The target was phosphoribosylglycinamide formyltransferase 1 from a Pyrinomonadaceae bacterium.

Target sequence, possibly a single domain of the protein: MRIIKKPLLDAFAGRIINIHPALLPSFPGLNVQKKALEWGVKFSGCTVHFVDDTVDGGPIIVQAAVPVLDDDTPEKLAERILKEEWRIYTEAINLVLSGKYKIDGRRVIRTDG

Starting antibody Fv, numbered sequentially along each chain: VH: QVQLVQSGAEVKKPGSSVKVSCKASGYTFTRFWMHWVRQAPGQGLEWMGWIKPYDDKTQYNEKFKGRVTITADKSTSTAYMELSSLRSEDTAVYYCARWTISALYWGQGTTVTVSS VL: DIQMTQSPSSLSASVGDRVTITCKASQNIFLGLAWYQQKPGKAPKSLISSLGLLQSGVPSRFSGSGSGTDFTLTISSLQPEDFATYFCQQRFSNARTFGQGTKVEIK

Modelled complex:
Amino acid sequence: MRIIKKPLLDAFAGRIINIHPALLPSFPGLNVQKKALEWGVKFSGCTVHFVDDTVDGGPIIVQAAVPVLDDDTPEKLAERILKEEWRIYTEAINLVLSGKYKIDGRRVIRTDG
Amino acid sequence: QVQLVQSGAEVKKPGSSVKVSCKASGYTFTRFWMHWVRQAPGQGLEWMGWIKPYDDKTQYNEKFKGRVTITADKSTSTAYMELSSLRSEDTAVYYCARWTISALYWGQGTTVTVSS
Amino acid sequence: DIQMTQSPSSLSASVGDRVTITCKASQNIFLGLAWYQQKPGKAPKSLISSLGLLQSGVPSRFSGSGSGTDFTLTISSLQPEDFATYFCQQRFSNARTFGQGTKVEIK
Repeated sequence: MRIIKKPLLDAFAGRIINIHPALLPSFPGLNVQKKALEWGVKFSGCTVHFVDDTVDGGPIIVQAAVPVLDDDTPEKLAERILKEEWRIYTEAINLVLSGKYKIDGRRVIRTDG
Repeated sequence: QVQLVQSGAEVKKPGSSVKVSCKASGYTFTRFWMHWVRQAPGQGLEWMGWIKPYDDKTQYNEKFKGRVTITADKSTSTAYMELSSLRSEDTAVYYCARWTISALYWGQGTTVTVSS
Repeated sequence: DIQMTQSPSSLSASVGDRVTITCKASQNIFLGLAWYQQKPGKAPKSLISSLGLLQSGVPSRFSGSGSGTDFTLTISSLQPEDFATYFCQQRFSNARTFGQGTKVEIK
């Protein structure tokens, strides 16, 4: 896995790919961690997807599931998800730079393995 | 099948306005942006702007500052581009387009001729 | 808005030639550049998406390279059906601006 410098990450965010701190399509928009806790989900996570000219965003590249613990606050859950955000964001950027994938409608199909 | 069907050719005098329509079918109109692009004879493609039919938000190319208005009618799945204060250099083919990473759809084009 | 400059504006080539077309952005757009082919009287056709991906059904003789501000479209062995005008487009900003085009003509 390539180490991705912050300027590259910042340039990708919201322009080419986007990361959202939920398992899309669940909990789009703002205040995601509070909403997840109020709904009582047992798993949350994060999603990296392509930016596209659509309301719903583009095809999903990678997701990571994160358990919701009984003593979670929005801040604790966000912190646990954030560790996975960095991991999968880096993974997604490396995949995109490698070109080892295909897009079939909304499906991103890896060709790197 | 996604289709974008545009209104017919128009001949206009300088100083007037033109409104081109683009009727979309085969997909959920409100879930995708609609772009407008023009191409003058022998020239390149020029992006004019987009609209999000979902909330009518728009962005326009600065070149057309105050002369272009893009609208959408959700009930008829139709986007419109209106260009005012026409000049001879506005003579072009005007396209609507729906772009995604996986699929690219264009209307058939509408020729607008501006002549005195 | 981000300005896109293509070169050359036109070129003449023979079947079998290697053709290169360049596109320069007025600012860093990273990988956010797409390439299109247009034949007379037709709407443009996508060749290479942003991110350098060859579109489905596009022959492997087409390839895109570059990042940042300087990008190249290469046709490794020109075929009769490749005589057309080629455009780059930046997709980094929402403005989706195009280069002015490069016409590839038969010699």

Binding was never measured, and every structure and outcome described here is a computed prediction.

Candidate 1 introduced VH Trp33Leu and VH Trp99Tyr. It was strongly disfavored by the calculation, and the starting design remained the running best. VH Trp33 had rested against target Asp53 and Thr54, sharing a backbone hydrogen bond with Asp53, while VH Trp99 had only grazed target Asp52 and Asp53. The new complex could not be modelled reliably. Removing both large rings may have undermined the surface holding this target loop, but the blame could not be apportioned.

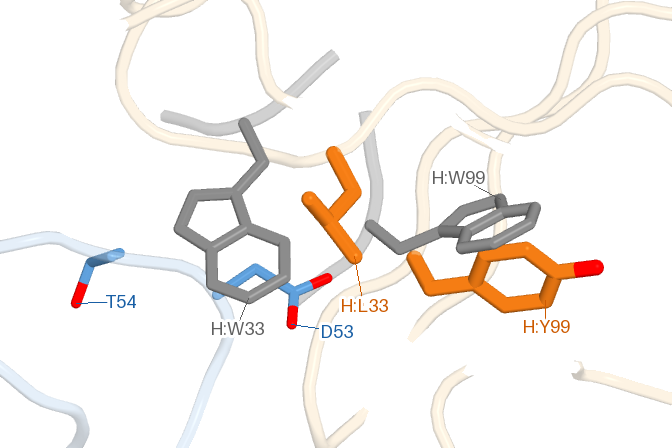
VH Trp33Leu and VH Trp99Tyr near target Asp53 and Thr54, with old side chains gray, new ones orange and target residues blue. These views use one predicted model apiece and draw its polar contacts as dashes; the discussion ignores those that don't recur across predictions.

Candidate 2 carried VH Thr30Ser. The modelled interface improved, and this became the running best. Threonine and serine alike only brushed target Val55 from CDR-H1, but the neighboring VH Arg31 now packed against that valine. Dropping the methyl group perhaps let the loop settle closer, an indirect benefit.

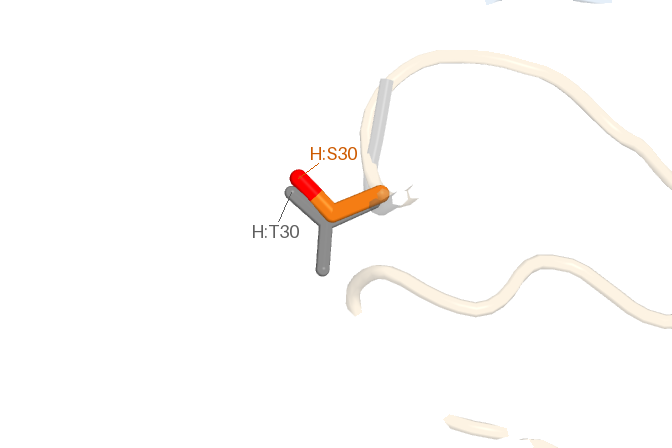
VH Thr30Ser, with no target residue near enough to be drawn.

Candidate 3 combined VH Ile101Phe with VL Phe92Trp, and the calculation disfavored it. In CDR-H3, phenylalanine kept the contacts with target Phe50 and Asp52 but lost Ile103, and VH Ser102 lost its hydrogen bond to the backbone of target Gly105. In CDR-L3, tryptophan added packing on target Ala11 and Ile16 and a backbone hydrogen bond to Arg15. One reading was that a rigid ring unsettled CDR-H3 enough to outweigh those gains.

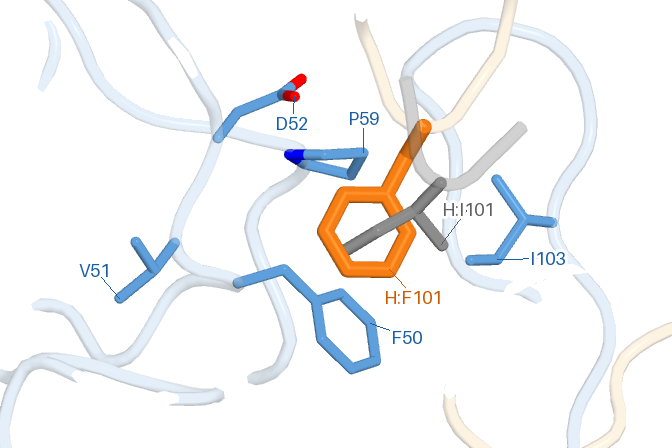
VH Ile101Phe among target Phe50, Val51, Asp52, Pro59 and Ile103.

Candidate 4 paired VL Leu31Ile with VL Phe92Tyr. It was favored by the calculation, and both replacements were carried forward. VL Phe92 had leaned on target Arg15; tyrosine kept that contact, added Ile16 and hydrogen bonded to the backbone of Ala11. VL Leu31 had packed on target Val96 and Leu97, which isoleucine only skimmed. A hydroxyl satisfying an exposed backbone group was a plausible source of the gain, although neither replacement was tested alone.

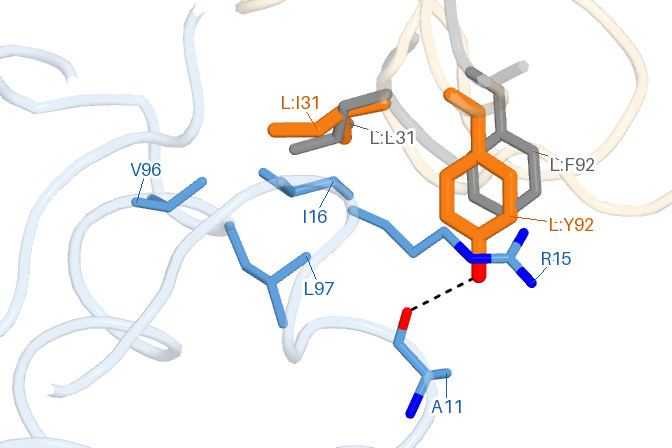
VL Phe92Tyr and VL Leu31Ile with target Ala11, Arg15, Ile16, Val96 and Leu97.

Candidate 5, VH Trp33Phe, left the modelled interface about as good as before and was not kept. Phenylalanine preserved the backbone hydrogen bond and packing with target Asp53 and also reached Thr54, while VH Lys52 gained contact with target Val55. The smaller aromatic ring apparently sufficed, since the hydrogen bond did not involve the side chain.

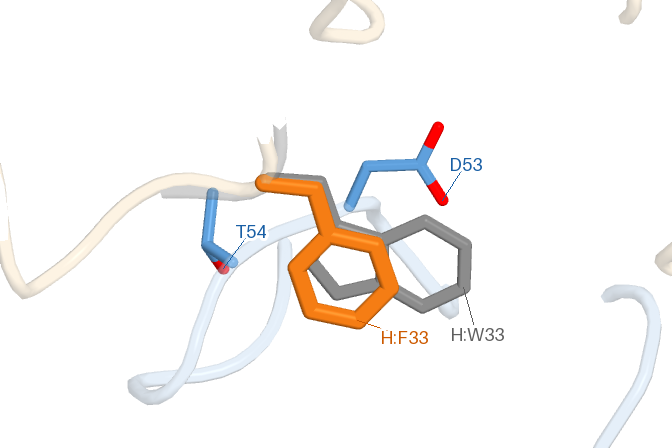
VH Trp33Phe beside target Asp53 and Thr54.

Candidate 6 brought together VH Arg31Lys and VL Leu51Phe. The calculation showed no clear preference, so the running best stood. Lysine retained arginine's salt bridge to target Asp56 and its backbone hydrogen bond with Val55, as expected of another long, positive residue. In CDR-L2, phenylalanine touched target Ile16 as well as the Phe50 that leucine had contacted. This extra packing, and a new salt bridge between VL Arg91 and target Asp52, brought no evident advantage.

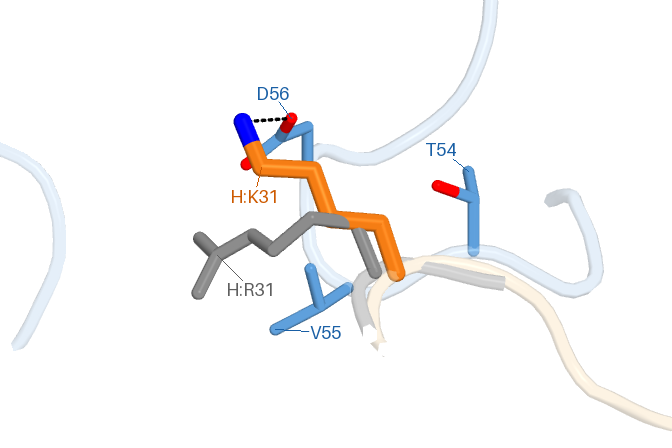
VH Arg31Lys alongside target Thr54, Val55 and Asp56.

In candidate 7, with VH Tyr54His and VL Tyr92Arg, the modelled interface deteriorated. Histidine in CDR-H2 still lay against target Val55. The new arginine kept the hydrogen bond to the backbone of target Ala11, but lost Ile16 and placed its positive charge near target Arg15. Repulsion and poorer hydrophobic cover were likely causes, though a cost from the histidine could not be excluded.

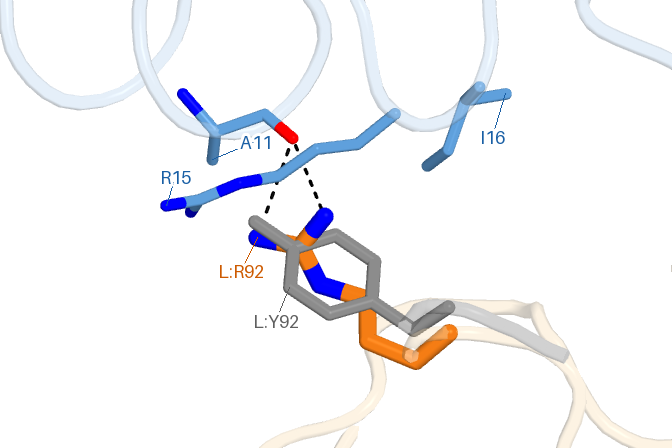
VL Tyr92Arg near target Ala11, Arg15 and Ile16.

Candidate 8 tested VH Phe32Tyr, which was neither favored nor disfavored and was set aside. Both rings packed on target Thr54 from CDR-H1. Unlike the hydroxyl of VL Tyr92, this one found no hydrogen bond partner on the target, which probably explained its lack of effect.

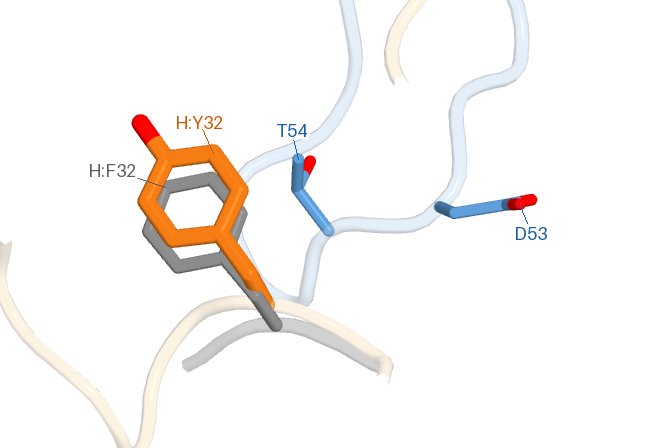
VH Phe32Tyr next to target Asp53 and Thr54.

Candidate 9 contained VH Ile101Trp and VL Arg96Ser. The modelled interface deteriorated sharply, leaving no trustworthy arrangement to inspect. VH Ile101 had fitted against target Phe50 and Asp52, and VL Arg96 in CDR-L3 had formed a salt bridge with target Asp53. Tryptophan may have been too bulky, and a short, neutral serine could not replace the charge pairing. Either or both could have been responsible.

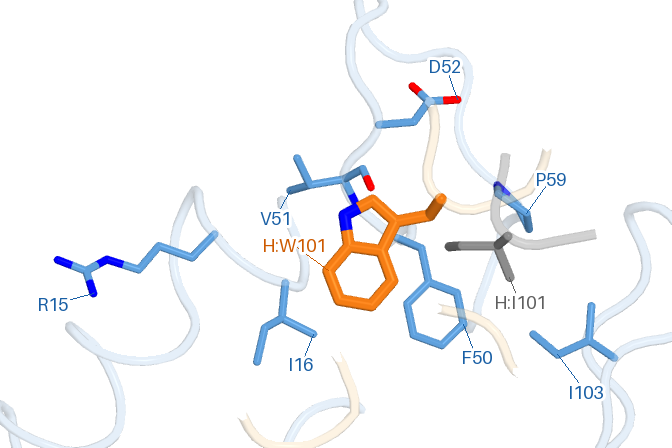
VH Ile101Trp amid target Arg15, Ile16, Phe50, Val51, Asp52, Pro59 and Ile103.

Candidate 10 joined VH Tyr54Gly to VH Thr100Met and was disfavored by the calculation. Glycine gave up the tyrosine's packing on target Val55, and VH Arg31 stopped packing there too. Methionine in CDR-H3 kept threonine's contact with target Asp52 and extended to Thr54. Uncovering the hydrophobic valine may have cost more than the longer side chain returned.

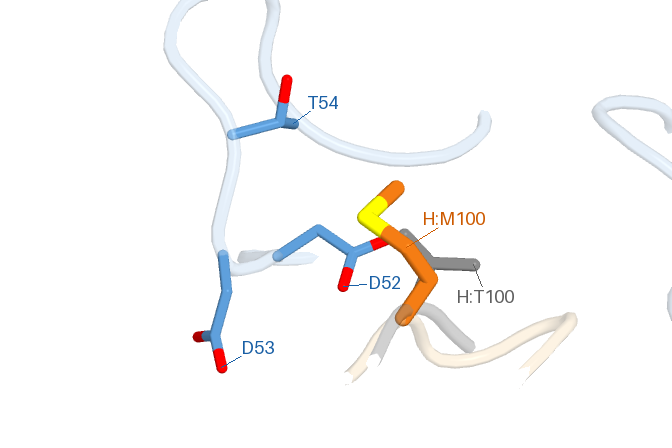
VH Thr100Met with target Asp52, Asp53 and Thr54.

Candidate 11 carried VL Phe30Val and VL Leu53Tyr. The modelled interface held roughly level, and neither was adopted. In CDR-L1, valine kept target Phe12 and gained Ile16 but no longer reached Leu8 or Ala11. In CDR-L2, tyrosine stayed on target Ile103 and exchanged packing on Tyr101 for a hydrogen bond to the Ile103 backbone. The gains and losses seemed to cancel.

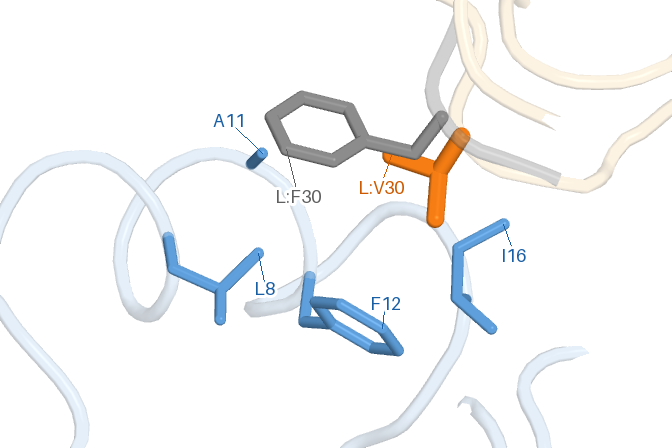
VL Phe30Val facing target Leu8, Ala11, Phe12 and Ile16.

Candidate 12 made the replacement VL Ile31Trp, and the calculation disfavored it. Isoleucine had sat lightly against target Ile16, Val96 and Leu97. Tryptophan packed on target Phe12 and Leu97, but the adjacent VL Phe30 lost target Leu8. The large ring may have made its own contacts by disturbing its neighbor, suggesting that a loosely touching position need not be an empty pocket.

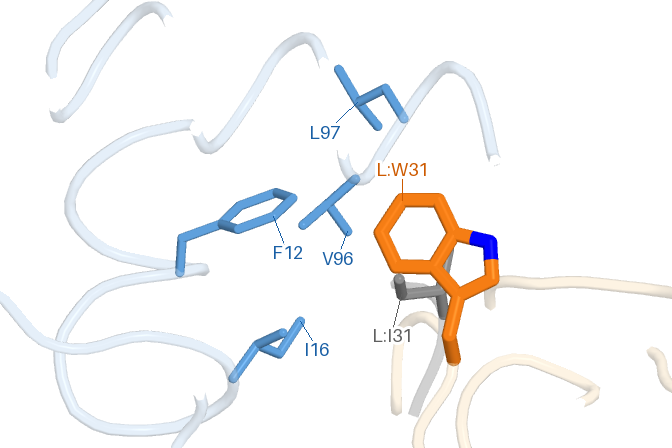
VL Ile31Trp among target Phe12, Ile16, Val96 and Leu97.

With VH Ile101Leu and VL Gly52Lys in candidate 13, the modelled interface improved, giving a new running best. Leucine kept the packing on target Phe50 and Asp52 and the backbone hydrogen bond to Asp52. It also reached target Ile103, a contact isoleucine had by then lost. Lysine just brushed target Ser98, where glycine had made no lasting contact. Elsewhere, VL Phe30 and VL Ile31 closed onto target Ile16 and VL Arg91 paired with target Asp52, while VL Leu51 left target Phe50. Leucine's different branching may have seated the Fv better, but its share could not be separated from the lysine's.

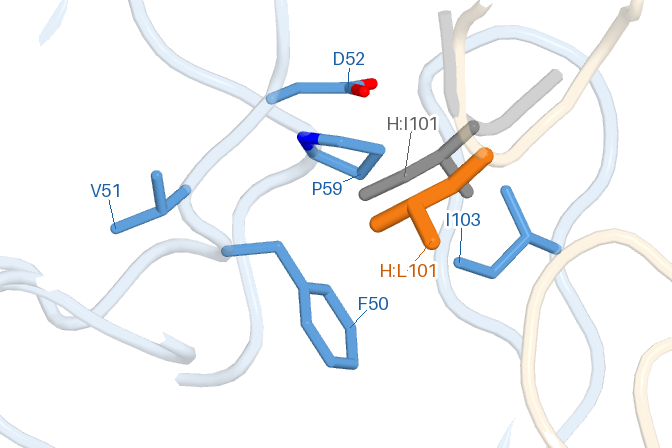
VH Ile101Leu among target Phe50, Val51, Asp52, Pro59 and Ile103.

Candidate 14 combined VH Ser30Thr and VH Trp99Leu, and the modelled interface deteriorated. Leucine, like tryptophan, only grazed target Asp52 and Asp53, and threonine barely reached Val55. Despite some new contacts elsewhere, VH Arg31 lost its packing on target Val55 and VL Phe30 lost target Ile16. The first loss mirrored candidate 2, so restoring threonine probably contributed, leaving the role of VH Trp99 unresolved.

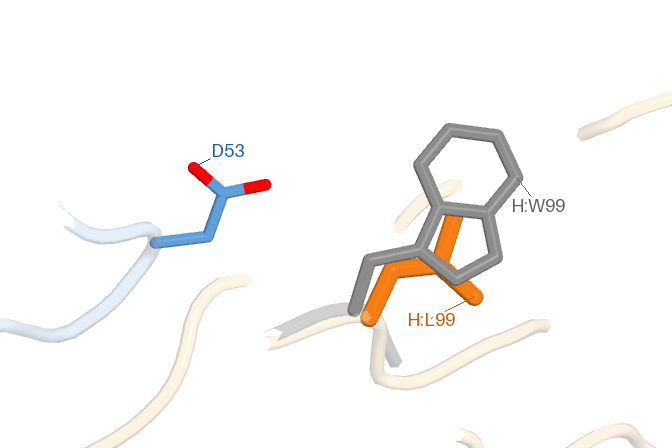
VH Trp99Leu near target Asp53.

Candidate 15 coupled VH Trp33Phe with VH Thr100Ser. The calculation disfavored the pair. Phenylalanine again held target Asp53 and Thr54, but serine scarcely touched the target Asp52 on which threonine had packed, and VH Ser102 lost its hydrogen bond to target Gly105. Because VH Trp33Phe alone had been neutral in an earlier background, suspicion fell on the missing threonine methyl, which may have steadied CDR-H3.

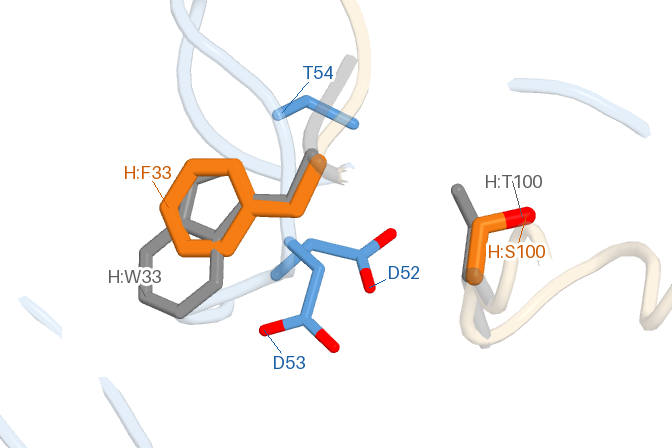
VH Trp33Phe and VH Thr100Ser beside target Asp52, Asp53 and Thr54.

Candidate 16 introduced VH Tyr54Leu and VL Phe30Asn, and the modelled interface deteriorated. Leucine maintained contact with target Val55. Asparagine kept target Phe12 and Ile16 but lost Leu8 and Ala11. Valine had given up the same contacts in candidate 11 without a net penalty, so a polar amide on a hydrophobic patch seemed a likelier problem than size. Accompanying replacements clouded both comparisons.

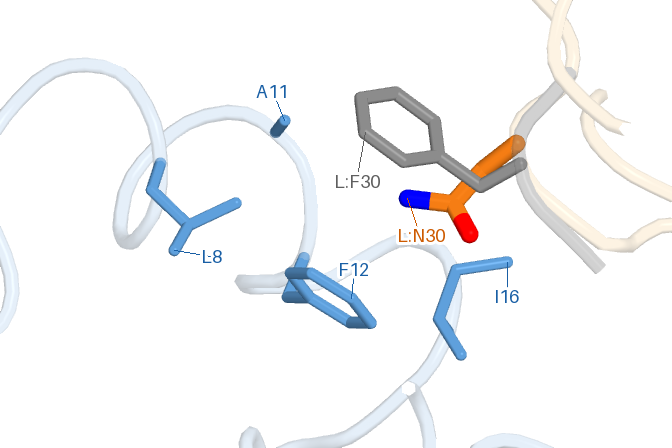
VL Phe30Asn facing target Leu8, Ala11, Phe12 and Ile16.

Candidate 17 carried VH Arg31Lys alone. The calculation was essentially indifferent, and arginine stayed. Lysine kept the salt bridge to target Asp56 and the contacts with Val55, trading a backbone hydrogen bond to Thr54 for packing on Asp56. As in candidate 6, either positive side chain appeared to serve.

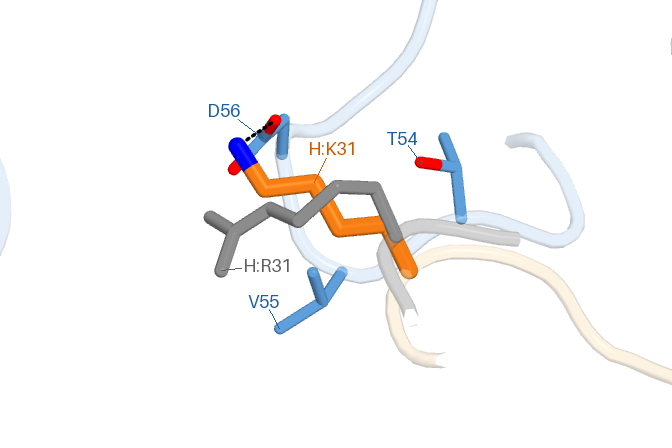
VH Arg31Lys with target Thr54, Val55 and Asp56.

Candidate 18 paired VH Arg31Tyr with VH Trp33Arg and was heavily disfavored by the calculation. No dependable complex emerged. The original residues had together gripped the target loop from Asp53 to Asp56. Losing both the charge at VH 31 and the ring at VH 33 presumably broke that grip, and an arginine moved to a new position did not rescue it, even beside an acidic loop.

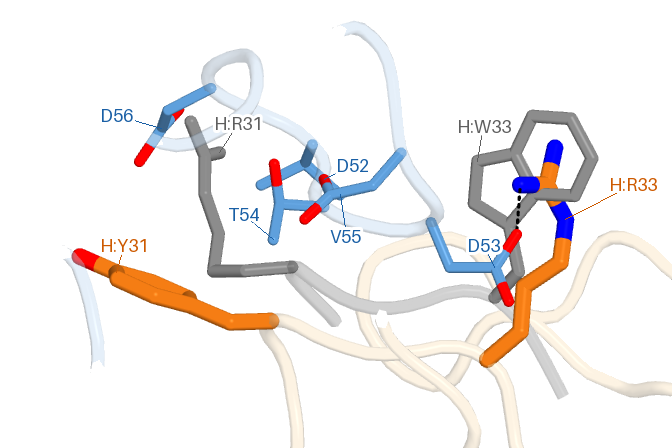
VH Arg31Tyr and VH Trp33Arg along target Asp52, Asp53, Thr54, Val55 and Asp56.

The overall best was candidate 13, which had accumulated VH Thr30Ser, VH Ile101Leu, VL Leu31Ile, VL Gly52Lys and VL Phe92Tyr. The calculation strongly favored it over the start, and its interface was predicted with moderate confidence.

Final sequence: VH: QVQLVQSGAEVKKPGSSVKVSCKASGYTFSRFWMHWVRQAPGQGLEWMGWIKPYDDKTQYNEKFKGRVTITADKSTSTAYMELSSLRSEDTAVYYCARWTLSALYWGQGTTVTVSS VL: DIQMTQSPSSLSASVGDRVTITCKASQNIFIGLAWYQQKPGKAPKSLISSLKLLQSGVPSRFSGSGSGTDFTLTISSLQPEDFATYFCQQRYSNARTFGQGTKVEIK

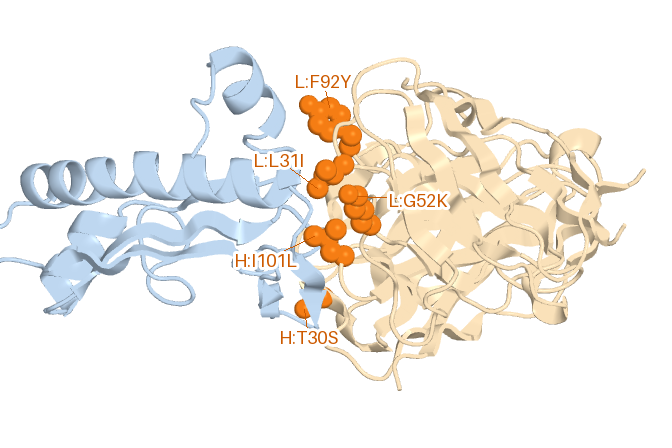
The whole final complex, with the target pale blue, the binder pale orange and side chains that differ from the start as orange spheres.

The predictions favored a binder that met the target's acidic Asp52 to Asp56 loop with well-placed positive charges and aromatic rings. That meant arginine or lysine at VH 31, tryptophan or phenylalanine at VH 33, and phenylalanine or tyrosine at VH 32. The best design also retained salt bridges from VL Arg91 and VL Arg96, hydrogen bonds from VH His35 and VH Ser102, and packing from VH Tyr54 and VH Thr100. At the edge, serine was preferred to threonine at VH 30.

On the hydrophobic surface around target Ile16, Phe50 and Ile103, the predictions favored fit over bulk: leucine at VH 101, a nonpolar residue at VL 30, a moderate aliphatic one at VL 31, and tyrosine at VL 92 to combine packing with a hydrogen bond. They argued directly against tryptophan at VL 31. Less certainly, because the replacements came in pairs, they argued against aromatic rings at VH 101, a polar residue at VL 30, a positive charge beside target Arg15, trimming VH 54 or VH 100, and removing the charges and rings that held the acidic loop.